# Antibody Fv variants against a glutaredoxin

The target is glutaredoxin from Pseudomonadota: MPPLTLYQRDDCHLCDQAVEVLAQTRAGDFESVFIDEDAALEAAYGERVPVLRDALGRELDWPFDRTCVRAWLDAVES

The starting antibody Fv, numbered sequentially along each chain, is: VH: EVQLVQSGAEVKKPGESLKISCKGSGYTYTNDLIGWVRQMPGKGLEWMGIIAMGKNFIRYSPSFQGQVTISADKSITTAYLQWSSLKASDTAMYYCARDARKQPYGYWGQGTLVTVSS VL: DIVMTQTPLSSPVTLGQPASISCRSSQSLVDEDGYKWLSWLQQRPGQPPRLLIYDASKRVSGVPDRFSGSGAGTDFTLKISRVEAEDVGVYYCMQSLTLTDTFGGGTKVEIK

Backbone model:
Amino acid sequence: MPPLTLYQRDDCHLCDQAVEVLAQTRAGDFESVFIDEDAALEAAYGERVPVLRDALGRELDWPFDRTCVRAWLDAVES
Amino acid sequence: EVQLVQSGAEVKKPGESLKISCKGSGYTYTNDLIGWVRQMPGKGLEWMGIIAMGKNFIRYSPSFQGQVTISADKSITTAYLQWSSLKASDTAMYYCARDARKQPYGYWGQGTLVTVSS
Amino acid sequence: DIVMTQTPLSSPVTLGQPASISCRSSQSLVDEDGYKWLSWLQQRPGQPPRLLIYDASKRVSGVPDRFSGSGAGTDFTLKISRVEAEDVGVYYCMQSLTLTDTFGGGTKVEIK
């Protein structure tokens, strides 16, 4: 399966927490996309980071914990 | 099918360095974590630590923190376990395993036997 | 660290008879949504470990249905309904609630 994407910022405490949650969930590998200095990404995600996105275009906004992520992943895998 | 292939058996002396490897075959960009497990001769399994291949996210067992280094090179889907100075007490079988959401520790390497003796 | 205590240490059984292995954790392994961070591994002589059961009771594809897992909270059980020669080996419980996983001490199953 293609990797998950985590939209985040540099020097972002909530984004660091999201990375920890992804590891605890065993969500697999993900690509970090830093929105800093990108006008389109700032418009889409600037007030929402950290945001998790899958290859199907589904998004999960912060806050999320390992049970939220597990449910979100399981929703398309059956 | 994904397989984990570990580097071959090692015979070393105390004080020598060593780096052993765990290579994923049937390559996919890793979705999961790779854990390292020690099994001393005639003993049970001991969890050493875990790494996320693509992000160098690492956690160590308190018992092994500072004793070994876990690393990875995602471009060749390979995780590593490394000692800077081996001790006789490091003599053991070392396994890698993939931790996956639907099959936690569902894929295991064949093991690397490390023998450290004077 | 979460301590995992396994009993018995050894389980000699007559071929075709049941075996039961207990695992107790020092704290609950159950998440708020009911997911149970408890797995069972089998290690046959001379082989790497093999995952049998995760989420306390879910059998991995290809694992015979004579293996069953149960339990909640801190107490978990692996049962083999009719032990076969190929079931000889050491069985480990493992918790993975946090990213500092721990194993039980192992239970050796052997044919007497």
């Amino acid at each position: 399966m293609p990797p998950l994407t985590l939209y985040q910022r540099d020097d972002c405490h909530l984004c660091d927490q999201a990375v920890e949650v992804l590891a605890q969930t065993r969500a697999g590998d993900f690509e970090s996309v830093f929105i800093d200095e990108d006008a389109a990404l700032e418009a889409a995600y600037g007030e929402r980071v950290p945001v998790l996105r899958d290859a199907l275009g589904r998004e999960l906004d912060w806050p999320f914990d390992r049970t939220c992520v597990r449910a979100w992943l399981d929703a398309v895998e059956s | 099918e994904v397989q984990l292939v570990q580097s071959g058996a090692e015979v070393k002396k105390p004080g020598e360095s060593l780096k052993i490897s765990c290579k994923g075959s049937g390559y996919t960009y890793t979705n999961d974590l790779i854990g390292w497990v020690r099994q001393m001769p005639g003993k049970g399994l001991e969890w050493m630590g875990i790494i996320a291949m693509g992000k160098n996210f690492i956690r160590y067992s308190p018992s092994f923190q500072g004793q070994v280094t876990i690393s990875a090179d995602k471009s060749i889907t390979t995780a590593y376990l490394q000692w800077s100075s081996l001790k006789a007490s490091d003599t053991a079988m070392y396994y890698c395993a993939r931790d996956a959401r639907k099959q936690p520790y569902g894929y295991w390497g064949q093991g690397t036997l490390v023998t450290v003796s004077s | 660290d979460i301590v995992m205590t396994q009993t018995p240490l050894s389980s000699p059984v007559t071929l075709g008879q049941p075996a039961s292995i207990s695992c107790r954790s020092s704290q609950s392994l159950v998440d708020e949504d009911g997911y149970k961070w408890l797995s069972w591994l089998q290690q046959r002589p001379g082989q790497p470990p093999r995952l049998l059961i995760y989420d306390a009771s879910k059998r991995v594809s290809g694992v015979p249905d004579r293996f069953s897992g149960s339990g909640a909270g801190t107490d978990f059980t692996l049962k083999i309904s009719r032990v076969e020669a190929e079931d000889v080996g050491v069985y480990y419980c493992m918790q993975s609630l946090t990213l500092t996983d721990t194993f039980g001490g192992g239970t050796k199953v052997e044919i007497k």

Every structure and outcome here is predicted, and none comes from measurement.

1. What does L to D at light-chain position 97 do? By the model, the variant is about as likely to bind as the starting design, which stays the reference. Leucine only grazes target R66, whereas aspartate forms a salt bridge and a backbone hydrogen bond with it. Heavy-chain K55 meanwhile loses contact with target F30, which may offset the gain.

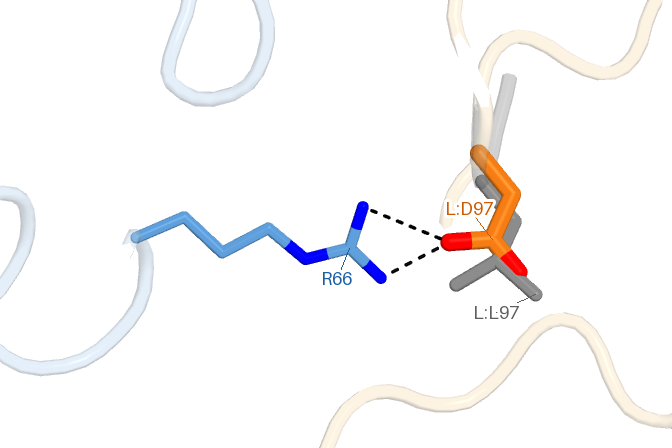
Light-chain L to D at position 97 beside target R66, with the old side chain gray, the new one orange and the target blue. Each close-up shows one of several predicted models, with close polar atoms joined by dashes; some don't hold up in repeat predictions, and the text doesn't count them.

2. What about D to E at light-chain position 31 together with W to E at light-chain position 37? The predicted chance of binding is essentially unchanged. Light-chain E31 keeps the salt bridges to target R66 and R70 but leaves target T67. Position 37 trades ring contact with target R26 for a salt bridge to target R70, so gains and losses may cancel.

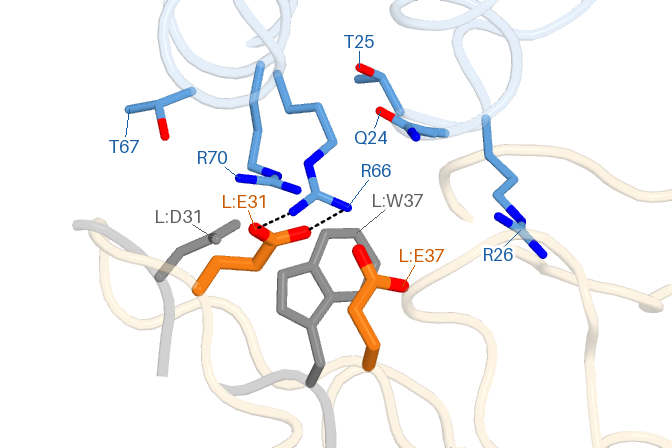
Light-chain D to E at position 31 and W to E at position 37, with target R26, R66, T67 and R70.

3. How does W to Y at light-chain position 37 fare? This variant is more likely to bind, by the model, and becomes the reference. Tryptophan lies against target R26, while tyrosine rests on target R66 and hydrogen-bonds to it and to target R70. A smaller ring with a hydroxyl plausibly suits these arginines. The pose also shifts, pairing heavy-chain K55 with target D16, so the benefit may not be purely local.

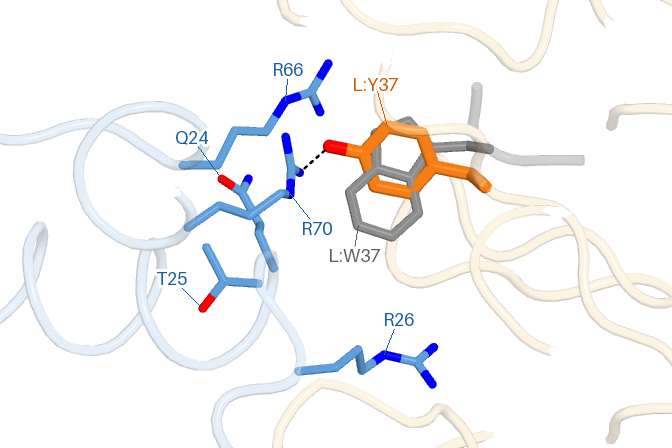
Light-chain W to Y at position 37, with target R26, R66 and R70.

4. What follows from K to G at heavy-chain position 102 plus D to L at light-chain position 33? The model finds the variant less likely to bind. Glycine gives up lysine's salt bridge to target D74 and its contact with target L73. Leucine lies against target T67, R70 and A71 but cannot reproduce aspartate's salt bridge to that arginine. Either replacement could be responsible.

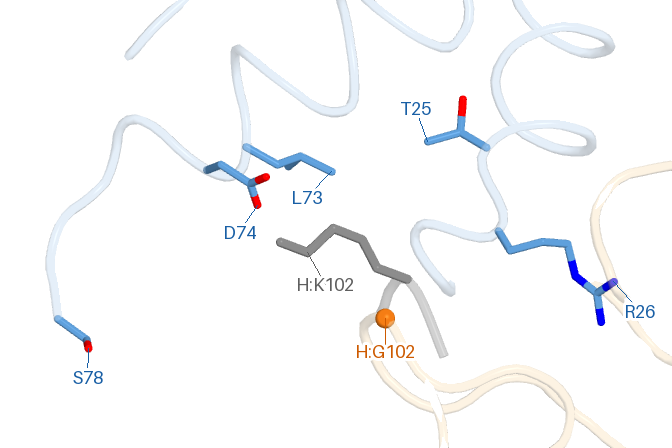
Heavy-chain K to G at position 102, with target R26, L73 and D74.

5. What if L to K at heavy-chain position 33 accompanies Y to L at light-chain position 37? Binding becomes far less likely, by the model. In the reference, heavy-chain L33 touches target A23, and light-chain Y37 hydrogen-bonds to target R66 and R70. The variant cannot be placed reliably, so its contacts are unknown. Both a charge at a nonpolar contact and the missing hydroxyl are possible causes.

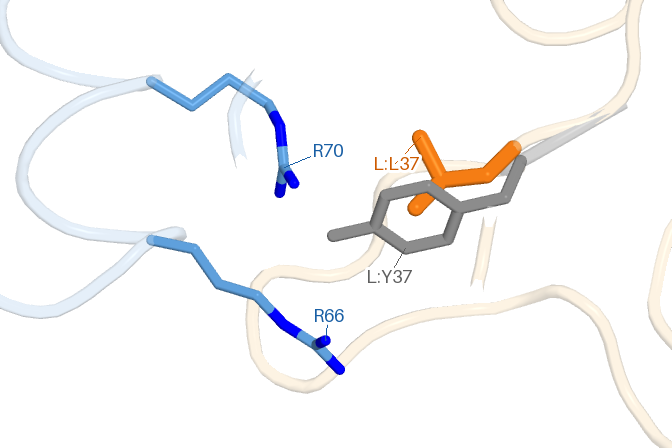
Light-chain Y to L at position 37, overlaid on the reference pose, with target R66 and R70.

6. How do Y to F at heavy-chain position 29 and A to G at heavy-chain position 100 play out? Together they make the design far less likely to bind in the prediction. Tyrosine leans on target D29, but phenylalanine finds no lasting partner. Position 100 only brushes target R26 either way, while neighbouring heavy-chain R101 leaves target L4 and A27 and pairs with target E77. Glycine may loosen that loop, though neither replacement is tested alone.

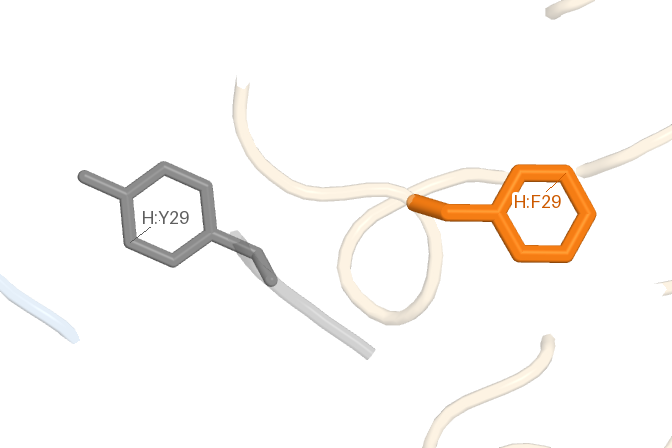
Heavy-chain Y to F at position 29, with the reference binder overlaid on the variant's pose.

7. What comes of Y to H at heavy-chain position 105 with S to R at light-chain position 96? By the model, this pair is less likely to bind. Both original residues skim target R26, and histidine loses that contact. The new arginine gains a backbone hydrogen bond to target R26 but brings a positive charge beside it, and heavy-chain D99 loses its salt bridge there. Repulsion may contribute.

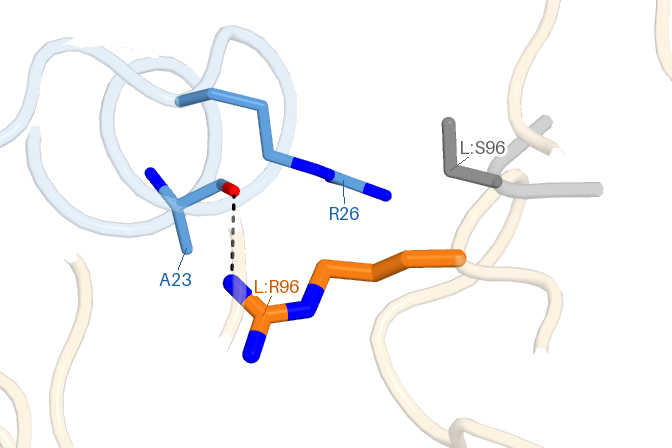
Light-chain S to R at position 96, with target A23 and R26.

8. What is the effect of D to K at light-chain position 33? The variant is predicted to be far less likely to bind. Lysine keeps the contact with target T67 but loses aspartate's salt bridge to target R70. The pose shifts, and heavy-chain K55 leaves target D16 and V19. In this reference, the charge reversal seems to disturb the wider interface.

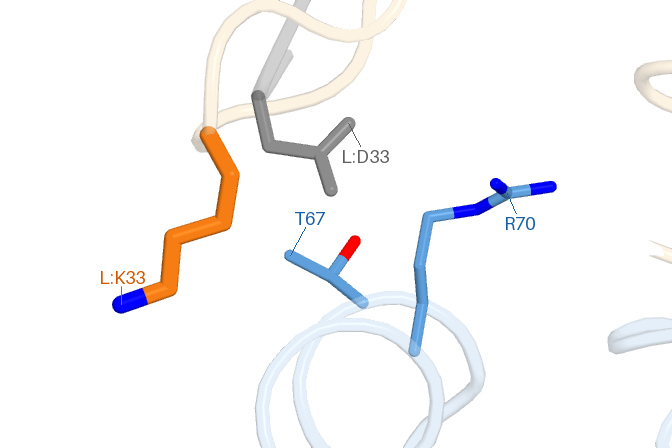
Light-chain D to K at position 33, with target T67 and R70.

9. And if K to N at heavy-chain position 55 joins D to K at light-chain position 33? The model again makes binding far less likely than for the reference. Asparagine has only faint contact with target V19 and F30, and the salt bridge to target D16 is gone. Light-chain K33 touches target T67 and A71 without pairing with target R70. The pose moves here too, perhaps because both sites lose their anchoring.

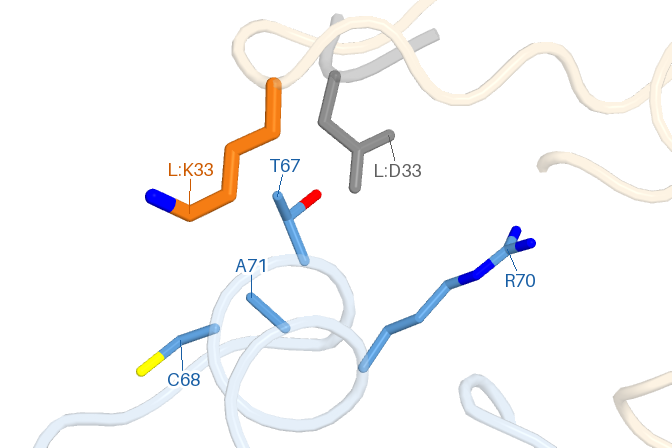
Light-chain D to K at position 33, with target T67, C68, R70 and A71.

10. Where does D to E at light-chain position 33 lead? It leaves the design less likely to bind, by the model. Glutamate retains the charge and the contact with target T67, yet misses the salt bridge to target R70. Light-chain D31 also loses its bridges to target R66 and R70, and light-chain Y37 its hydrogen bond to the latter. The extra length appears to upset this network.

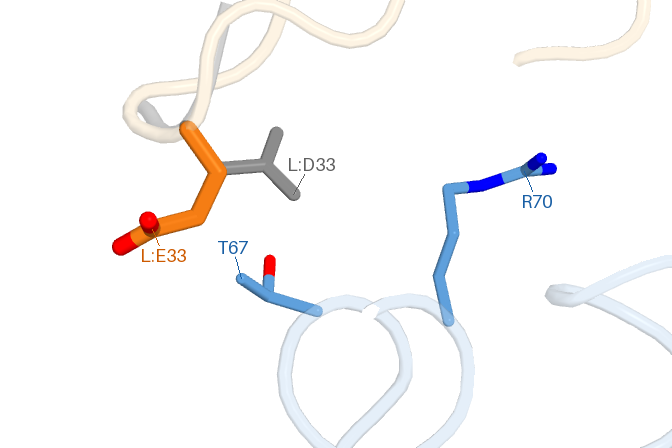
Light-chain D to E at position 33, with target T67 and R70.

11. What happens with D to Q at heavy-chain position 32 and A to V at heavy-chain position 52? The model rates this variant more likely to bind, and it becomes the reference. Glutamine removes a negative charge close to target D29, and valine reaches target F30, where alanine has no stable contact. Heavy-chain K55 exchanges target D16 for target F30 and S32. Reduced repulsion and better nonpolar packing may both help, but their shares cannot be separated.

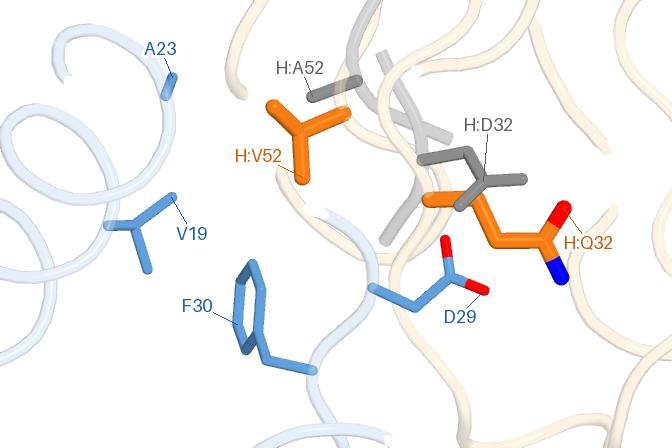
Heavy-chain D to Q at position 32 and A to V at position 52, with target V19, A23, D29 and F30.

12. How does the design respond to T to V at heavy-chain position 30 and Y to K at heavy-chain position 105? It is far less likely to bind, by the model. Valine keeps threonine's contact with target D29 and adds target P3, while lysine loses tyrosine's light touch on target R26. Heavy-chain K55 and K102 slip off target F30 and L73, respectively. These modest changes do not readily explain so large a drop.

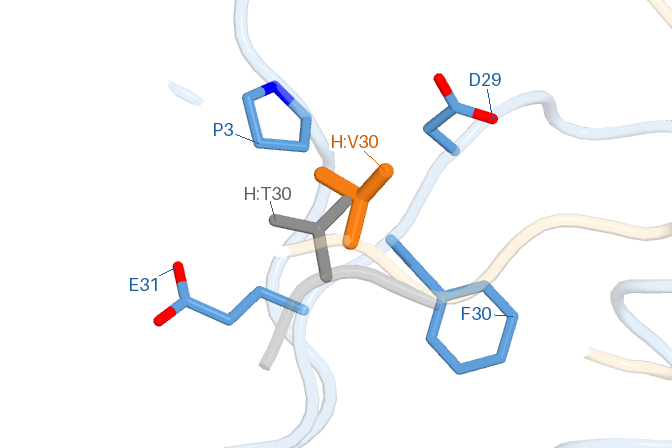
Heavy-chain T to V at position 30, with target P3, D29, F30 and E31.

13. What does L to V at light-chain position 97 bring? The modelled likelihood of binding holds about level, and the reference stays. Both residues make a backbone hydrogen bond to target R66. Together with the aspartate variant, this suggests that the side chain here matters little.

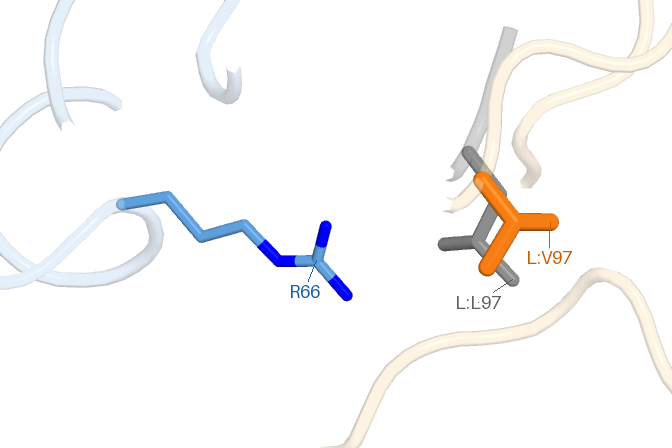
Light-chain L to V at position 97, with target R66.

14. How about R to K at heavy-chain position 101? The variant is about as likely to bind as the reference, by the model, and is not carried forward. Arginine lies against target M1 and L4 and hydrogen-bonds to the backbone of target P2. Lysine merely skirts target R26, A27 and G28, so those arginine contacts appear dispensable.

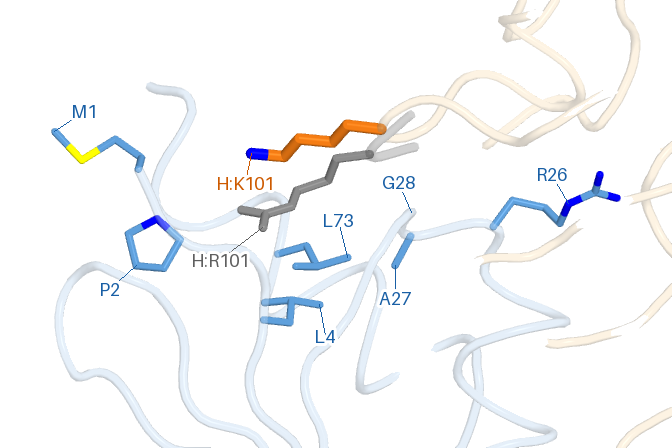
Heavy-chain R to K at position 101, with target M1, P2, L4, R26, A27 and G28.

15. What does D to K at light-chain position 33 do in the current reference? Here the variant is more likely to bind, by the model, and becomes the reference. Lysine again keeps target T67 and gives up the salt bridge to target R70, but now the pose holds. Light-chain Y35 gains contact with target T67 and a hydrogen bond to the backbone of target A71, although light-chain D31 and Y37 lose bonds to target R66 and R70, respectively. Only heavy-chain Q32 and V52 distinguish this variant from variant 8, so they may steady the interface enough to accommodate the lysine.

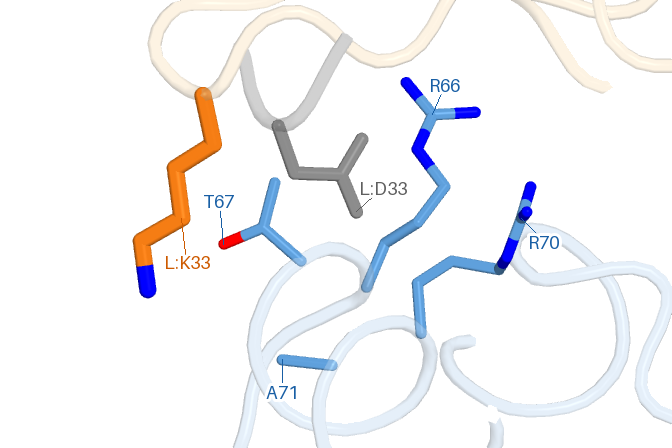
Light-chain D to K at position 33, with target R66, T67, R70 and A71.

The best design overall is variant 15, which by the model is far more likely to bind than the start. It carries light-chain K33 and Y37 with heavy-chain Q32 and V52, and its interface is confidently predicted.

Its sequence is: VH: EVQLVQSGAEVKKPGESLKISCKGSGYTYTNQLIGWVRQMPGKGLEWMGIIVMGKNFIRYSPSFQGQVTISADKSITTAYLQWSSLKASDTAMYYCARDARKQPYGYWGQGTLVTVSS VL: DIVMTQTPLSSPVTLGQPASISCRSSQSLVDEKGYKYLSWLQQRPGQPPRLLIYDASKRVSGVPDRFSGSGAGTDFTLKISRVEAEDVGVYYCMQSLTLTDTFGGGTKVEIK

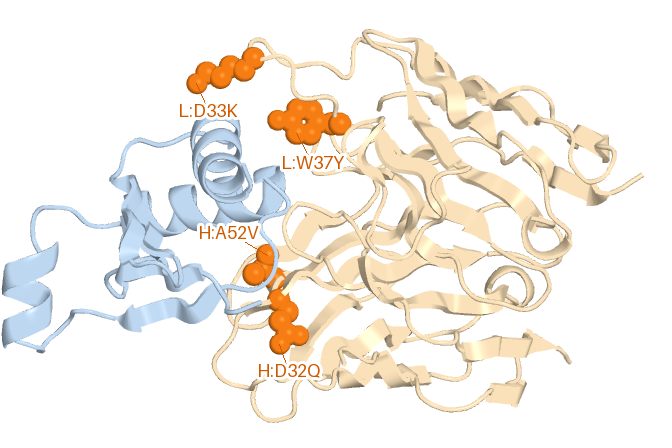
The final complex, with the target pale blue, the binder pale orange and side chains that differ from the start as orange spheres.

For this target, the predictions favor acidic partners around target R26, supplied by heavy-chain D99 and light-chain D101, though neither is varied here. They favor nonpolar side chains at heavy-chain positions 33, 52 and 57 against target A23 and F30, and a neutral residue at heavy-chain position 32. Lysine suits heavy-chain position 55, reaching target Q8, V19, F30 and S32, and heavy-chain position 102, pairing with target D74 and E77. These heavy-chain preferences rest on contacts and paired replacements. The clearest single preference is tyrosine at light-chain position 37 against target R66, while light-chain position 97 and heavy-chain position 101 tolerate the replacements tried.

The predictions disfavor variants that put a positive charge at light-chain position 96 or heavy-chain position 33, introduce glycine at heavy-chain position 100 or 102, or replace heavy-chain Y29 or Y105, although each is seen only alongside another change. Light-chain position 33 depends on context: aspartate is favored over glutamate and lysine before heavy-chain Q32 and V52 are present, and lysine over aspartate afterwards.